Mutating a nanobody against a Rhizobium acetyltransferase

This site mixes three kinds of chemistry in a small space: arginines, acidic side chains, and a hydrophobic patch beside a loop with exposed backbone. A binder has to cover the greasy part without stranding the charges nearby. The target is a GCN5-related N-acetyltransferase from Rhizobium, possibly just one domain of it, and the binder is a 119-residue nanobody. Nothing here is measured in the lab; both the structures and the effects on binding are computational predictions.

Target: MNEPRFPNDEGEAAWMVVQVSADEHWNAYHDIRRAVLFEARGLIGYDANHPDDRRDGHFPLLLLLENTPVGAARLDLMDDAAAWVRTVAIRAECQGKGYGRLLMAGLEKFASRHGVKRLVCGARRRRILRGARMDRR

Starting nanobody: QVQLVESGGGLVQPGGSLRLSCAASGFTLSDYNMYWVRQAPGKGPEWLSHMSSYKGSTKYTDSVKGRFTISRDNAKNTLYLQMNSLKPDDTAVYYCVAIDHYDPEDQYWGQGTQVTVSS

Co-folded model of the target and the binder:
Amino acid sequence: MNEPRFPNDEGEAAWMVVQVSADEHWNAYHDIRRAVLFEARGLIGYDANHPDDRRDGHFPLLLLLENTPVGAARLDLMDDAAAWVRTVAIRAECQGKGYGRLLMAGLEKFASRHGVKRLVCGARRRRILRGARMDRR
Amino acid sequence: QVQLVESGGGLVQPGGSLRLSCAASGFTLSDYNMYWVRQAPGKGPEWLSHMSSYKGSTKYTDSVKGRFTISRDNAKNTLYLQMNSLKPDDTAVYYCVAIDHYDPEDQYWGQGTQVTVSS
């Protein structure tokens, strides 16, 4: 049985989704993504200095639980009030607790504040084929 | 359509050299993390070399460091692996792999090229 989820419930851990801006937020964002998306899969090549994270219209985001970073994602603005939700990463020790849904909920609110009306998910490969194949899905 | 095509494999004597090429189409090679991976018969894949997408920084596994050199020619959109001082243990199928800098599930593999090091 799943425990109830109460993002703003009293007595539960306070949570929020924030845009990455301060150095400690950048460090947490990269640490979570490096560990979860690369190292856990035996891959090298994560580049914390890649300029793509800081490009206009790209919004790195963190999920904080009582000010502790536990998850990372990125929102990339697209044309026509759409945005691409980039891969969500949750710390290994925090997985399976519904935190991915909290990160998505906060991301959706963030996107709405930026005028986004439609979110697109999935890998670049599926995104590239989306126009031809989205109607089939 | 994204495609990676390796070439330059073949039979070479121990101590010899080969240069492998990987021609990329459908994307700009320097926008991706690029890897050379080999798989010998009956063994798992071995990730040999990496060239980073942004700065082109290179890394090598210990078994090939000093003998193999990864490089790229952006004008030709082509990645290379220069292989010197080849040993029988280097016999394998060699693959070129492109992986997105943000999401490693977004990856493309070439068909592979056979390298055989034998007398």

Numbering is sequential along each chain, not by an antibody scheme. Each round mutates the working design, meaning the best so far, and is compared with it.

1. Y54W enlarges a CDR2 aromatic that rests on target H50 and P51. The mutation is predicted to be tolerated, with no real gain. Tryptophan keeps both contacts and hydrogen-bonds to target D47, a bond that may be worth little where water competes for it. Y54 stays.

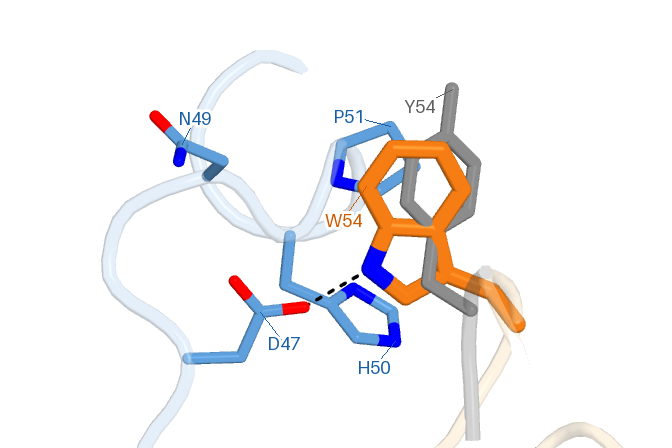
Y54W beside target D47, H50 and P51, with the old side chain gray, the new one orange and target residues blue. Each close-up shows one of several predicted models, with close polar atoms joined by dashes; only those that persist from model to model count as bonds in the text.

2. Y32F and D103A come together. In CDR1, Y32 only grazes target R124, while D103 in CDR3 hydrogen-bonds to target T87. The pair is predicted to be damaging and is dropped. F32 has no steady contact, A103 hardly reaches T87, and the pose shifts, costing binder D100 its salt bridge to target R124 and binder H101 its bond to target D52. The missing T87 hydrogen bond is a plausible cause, though neither mutation is tested alone.

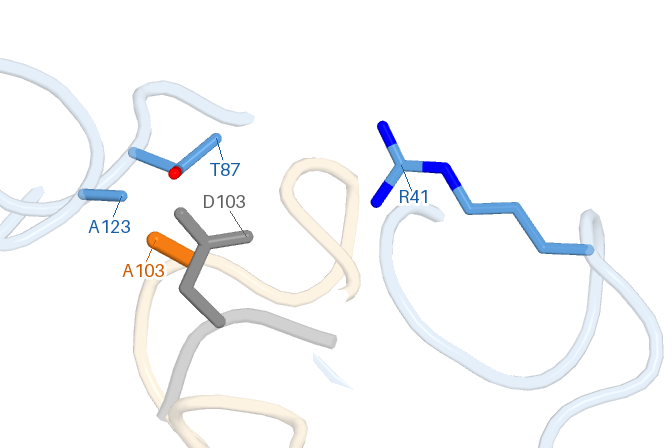
D103A with target R41, T87 and A123.

3. Y32R and Y35R replace the CDR1 tyrosine that brushes target R124 and the one that hydrogen-bonds to the backbone of target I44. This is predicted to be severely damaging. No reliable complex emerges, so there are no new contacts to read. Added positive charge may be a poor match for so arginine-rich a surface.

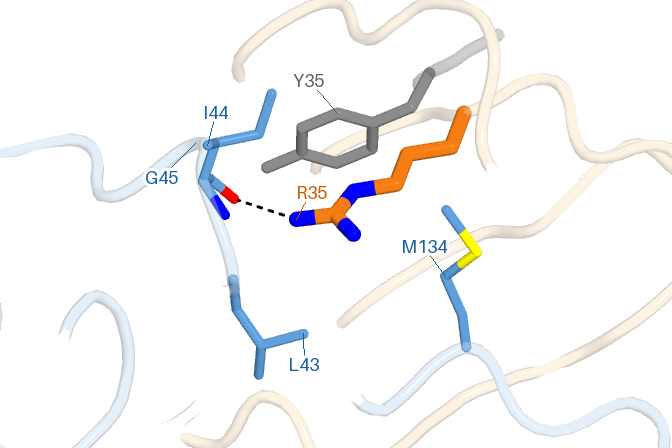
Y35R near target L43, I44 and G45.

4. Y102F removes a hydroxyl from the CDR3 residue that lies against target R33, R74, R86 and T87 and hydrogen-bonds to the R74 backbone. The prediction is advantageous, and F102 enters the working design. The R74 bond goes, but the ring keeps its packing and the residue's backbone still bonds to target R33. Presumably the hydroxyl does not repay the cost of taking it out of water.

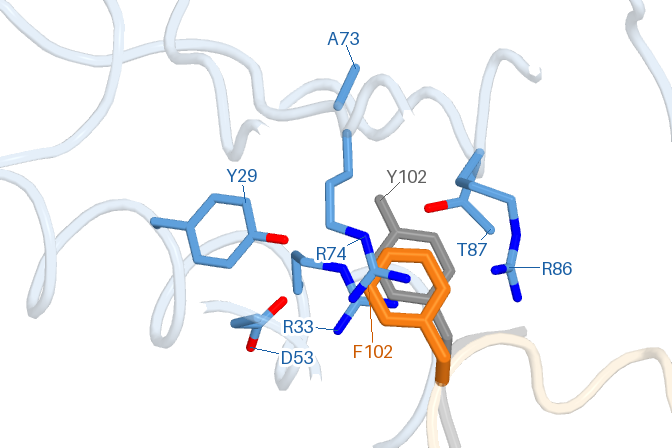
Y102F among target R33, R74, R86 and T87.

5. H50E puts an acid in CDR2, where the binder's histidine packs against target I44 and G45. It is predicted to be damaging, so the histidine remains. The glutamate finds no lasting partner, and the binder moves, bringing its W109 against target R133. That stretch of target loop offers no positive side chain, which probably makes it a poor home for a carboxylate.

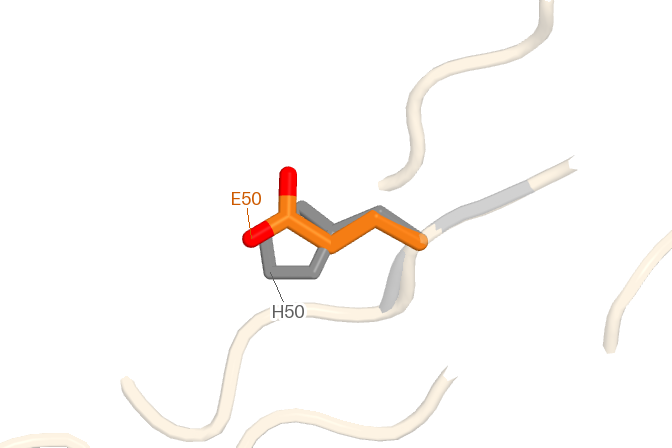
H50E, with the old binder laid onto the new pose and no target residue close enough to draw.

6. Y54H and P104M alter the CDR2 ring on target N49, H50 and P51 and the CDR3 proline on target L37, F38 and L43. Heavy damage is predicted, and the binder has no dependable placement. Methionine is hydrophobic too, but proline also restrains the loop, and that may be what is missed. The histidine could share the blame.

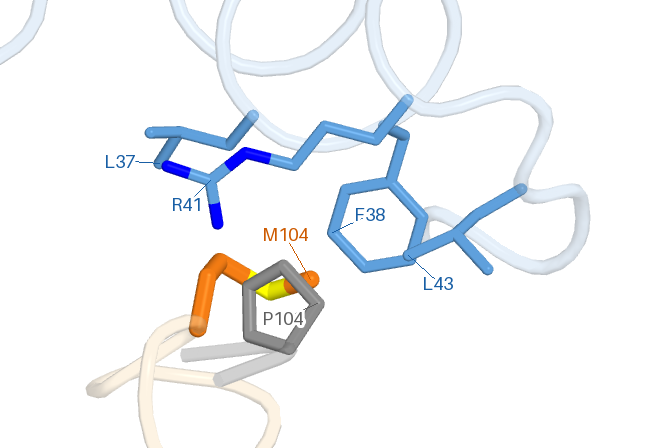
P104M with target L37, F38, R41 and L43.

7. F102D swaps the ring lying among target R33, R74, R86 and T87 for a small acid. The swap is predicted to be tolerated, coming out about level, and F102 is retained. Aspartate forms salt bridges with target R33, R74 and R86, but also sits close to target D52 and D53. The new attraction is likely offset by that repulsion and the loss of the ring.

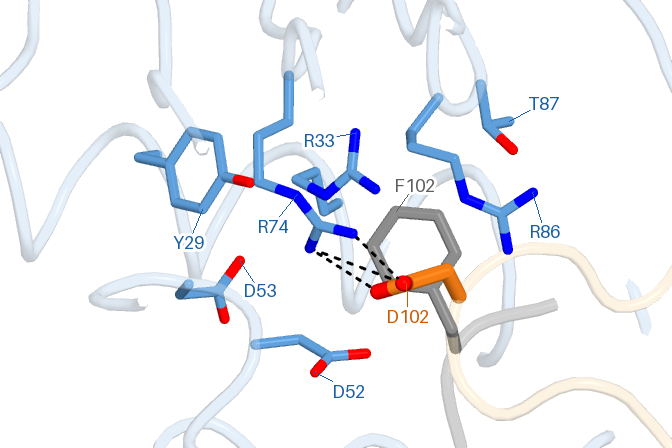
F102D amid target R33, D52, D53, R74 and R86.

8. H101V and D106Q change two polar CDR3 residues: H101 packs against target H50 and hydrogen-bonds to target D52, and D106 forms a salt bridge with target R124. Together they are predicted to be very damaging, with no credible docking. Valine cannot make the side-chain hydrogen bond and glutamine lacks the charge, so either loss could matter.

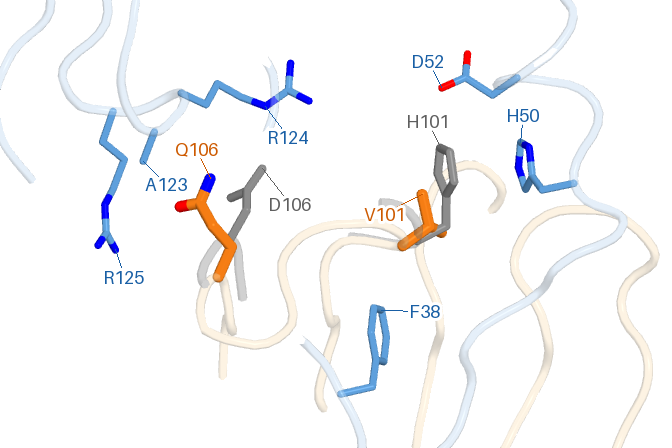
D106Q and H101V laid onto the earlier design's pose, with target H50, D52 and R124.

9. F102G and D106S take away the ring among the target's arginines and the acid paired with target R124. The predicted effect is strongly damaging, and the binding mode becomes uncertain. Unlike aspartate, glycine offers no charge in exchange for the ring, and it may loosen CDR3, although D106S clouds that reading.

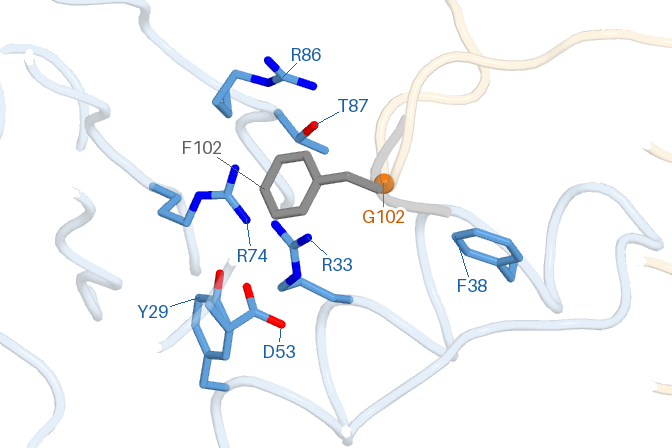
F102G with target R33, R74, R86 and T87.

10. N33R, Y35T and F102W arrive as a set. Binder N33 and Y35 hydrogen-bond to the backbone of target G45 and I44 respectively, and F102 occupies the arginine pocket. The set is predicted to be highly damaging and gives no trustworthy pose. Arginine or tryptophan may be too bulky at these positions, but the effects cannot be separated.

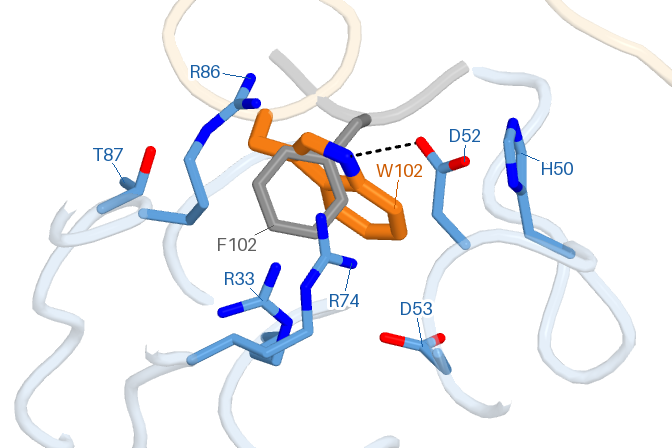
F102W with target R33, D52, R74 and R86.

11. H101K, F102Q and D103L rewrite the middle of CDR3, which touches target H50 and D52, the arginine pocket and T87. Again the prediction is severely damaging, without a convincing complex. Lysine might look like a partner for target D52, but this combination removes both rings and an acid while adding positive charge near the target's arginines.

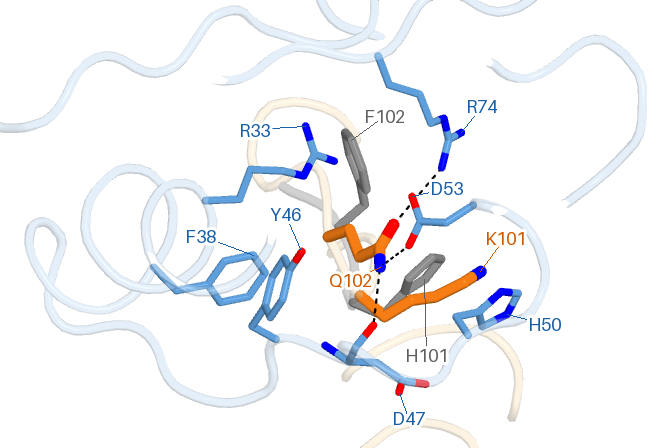
F102Q and H101K with target R33, F38, H50 and R74.

12. D100G and D106M remove two CDR3 acids, the first paired with target R86 and R124, the second with R124. This is predicted to be greatly damaging. The pose shifts, leaving G100 just brushing target F38 and M106 lying against target R86. Hydrophobic contact apparently cannot replace the salt bridges, and glycine may also leave the loop too flexible.

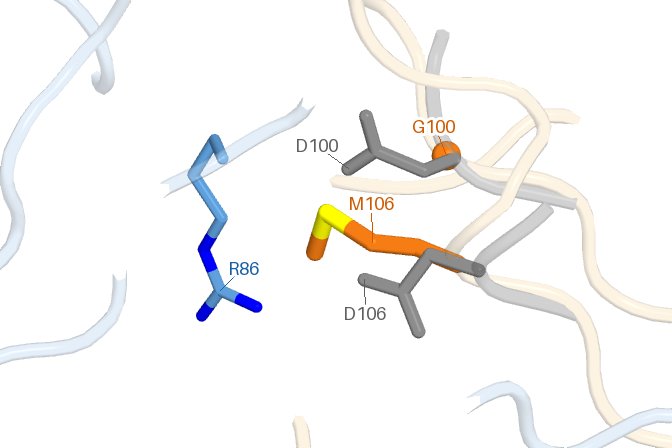
D106M and D100G with target R86, the old binder laid onto the new pose.

13. N33D, H50N and Y108L touch all three CDRs. Binder N33 bonds to the backbone of target G45, binder H50 packs against target I44 and G45, and Y108 makes no steady contact. The combination is predicted to be strongly advantageous and becomes the working design. D33 and L108 have no steady partners, and N50 only skims the loop. Instead the binder resettles, with its Y35 on target L43, K59 on target G45 and H101 on target F38, giving up its H101 bond to target D52 and its D100 bridge to target R124. A smaller, neutral residue 50 might permit a better seating, but no single mutation can be credited, and the contacts do not fully explain the gain.

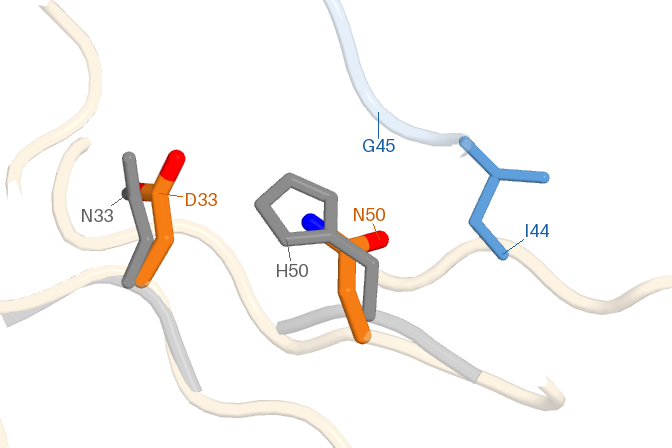
H50N and N33D with target I44 and G45, the old binder laid onto the new pose.

14. Y32V and Y35N shrink two CDR1 tyrosines. Y32 now grazes target I128, while Y35 packs against target L43 and I44 and bonds to the I44 backbone. The pair is predicted to be advantageous, and both are carried forward. V32 and N35 make only faint contact, but binder N50 settles onto target G45 and binder S53 hydrogen-bonds to target H50. Less bulk in CDR1 may let CDR2 sit closer.

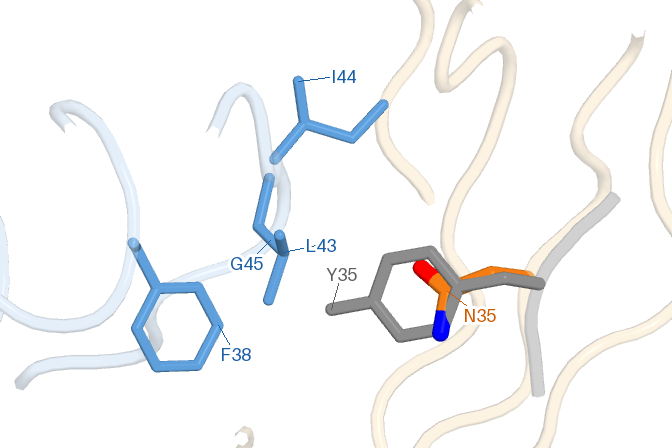
Y35N near target F38, L43, I44 and G45.

15. D31M and P104Y replace a CDR1 acid with no steady contact and the proline on target L37 and F38. The outcome is predicted to be severely damaging, with the complex no longer well defined. As in round 6, losing the compact, rigid proline is a reasonable suspect, though D31M also removes a negative charge.

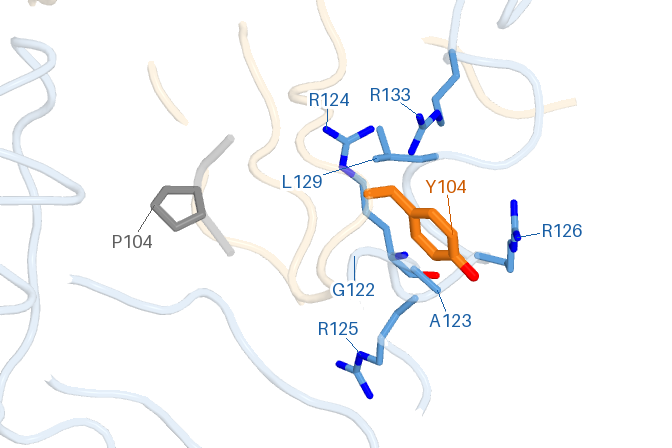
P104Y laid onto the earlier design's pose, with target R124, R125, L129 and R133.

16. D100W, H101K and P104W all fall in CDR3. D100 pairs with target R86, H101 lies against target F38, Y46, D47 and H50, and P104 covers target L37 and F38. They are predicted to be very damaging, and no reliable pose is found. Bulky tryptophans and a swing toward positive charge could each upset the loop's fit.

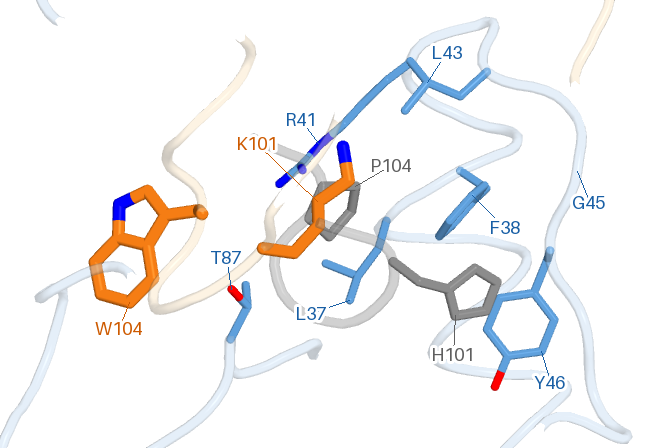
P104W and H101K laid onto the earlier design's pose, with target L37, F38 and Y46.

17. S52N and S53K enlarge two CDR2 serines. S52 lightly touches target D47 and H50, and S53 hydrogen-bonds to target H50. This is predicted to be strongly damaging. N52 reaches target P51, but K53 holds no steady contact. The lost hydrogen bond, or crowding by the larger side chains, may be responsible.

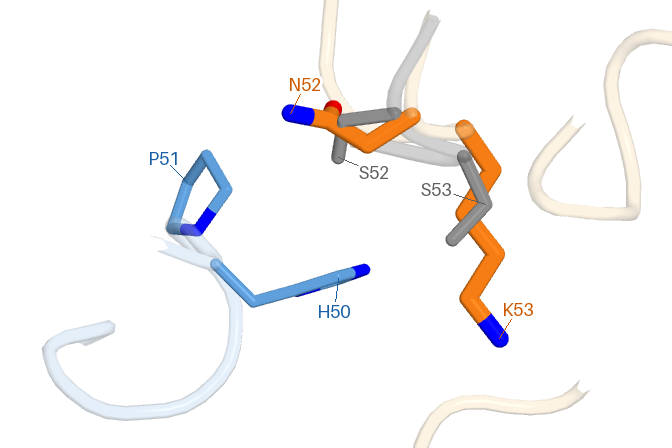
S52N and S53K with target H50 and P51, the old binder laid onto the new pose.

The best design overall comes from round 14 and carries Y32V, N33D, Y35N, H50N, Y102F and Y108L. It is predicted to be far better than the start, with a confidently modelled interface.

Final nanobody: QVQLVESGGGLVQPGGSLRLSCAASGFTLSDVDMNWVRQAPGKGPEWLSNMSSYKGSTKYTDSVKGRFTISRDNAKNTLYLQMNSLKPDDTAVYYCVAIDHFDPEDQLWGQGTQVTVSS

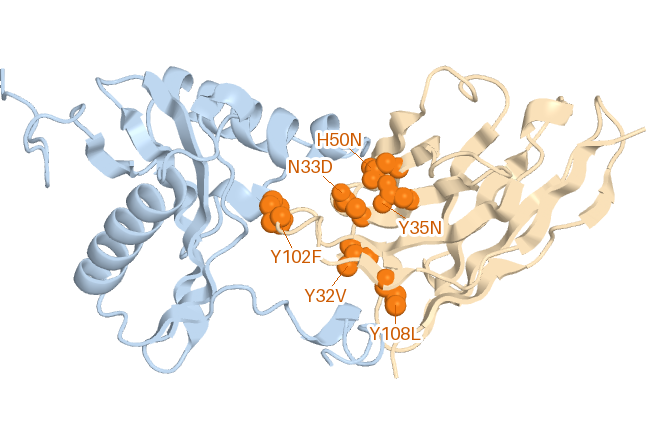
The final complex, with the target pale blue, the binder pale orange and side chains that differ from the start as orange spheres.

For this target, the predictions favor an acidic CDR3 built around a ring. Binder position 102 does best with phenylalanine against target R74 and R86, with aspartate about level when tried. In the final model, binder D100 and D103 pair with target R86, and E105 with target R41. Binder H101 lies on target F38 and Y46, and P104 covers target L37 and F38. Every variant that replaces D100, H101, D103, P104 or D106 fares worse, though always with other mutations present.

Around the target's I44 and G45, the predictions favor modest, neutral side chains such as asparagine at binder positions 35 and 50, with W47 and K59 packing alongside. Near target H50 and P51, they favor keeping the serines at binder 52 and 53 and a tyrosine or tryptophan at 54. They argue against glutamate at binder 50 and, less directly, against added lysine or arginine, stripping acids from CDR3, and replacing its proline with something large.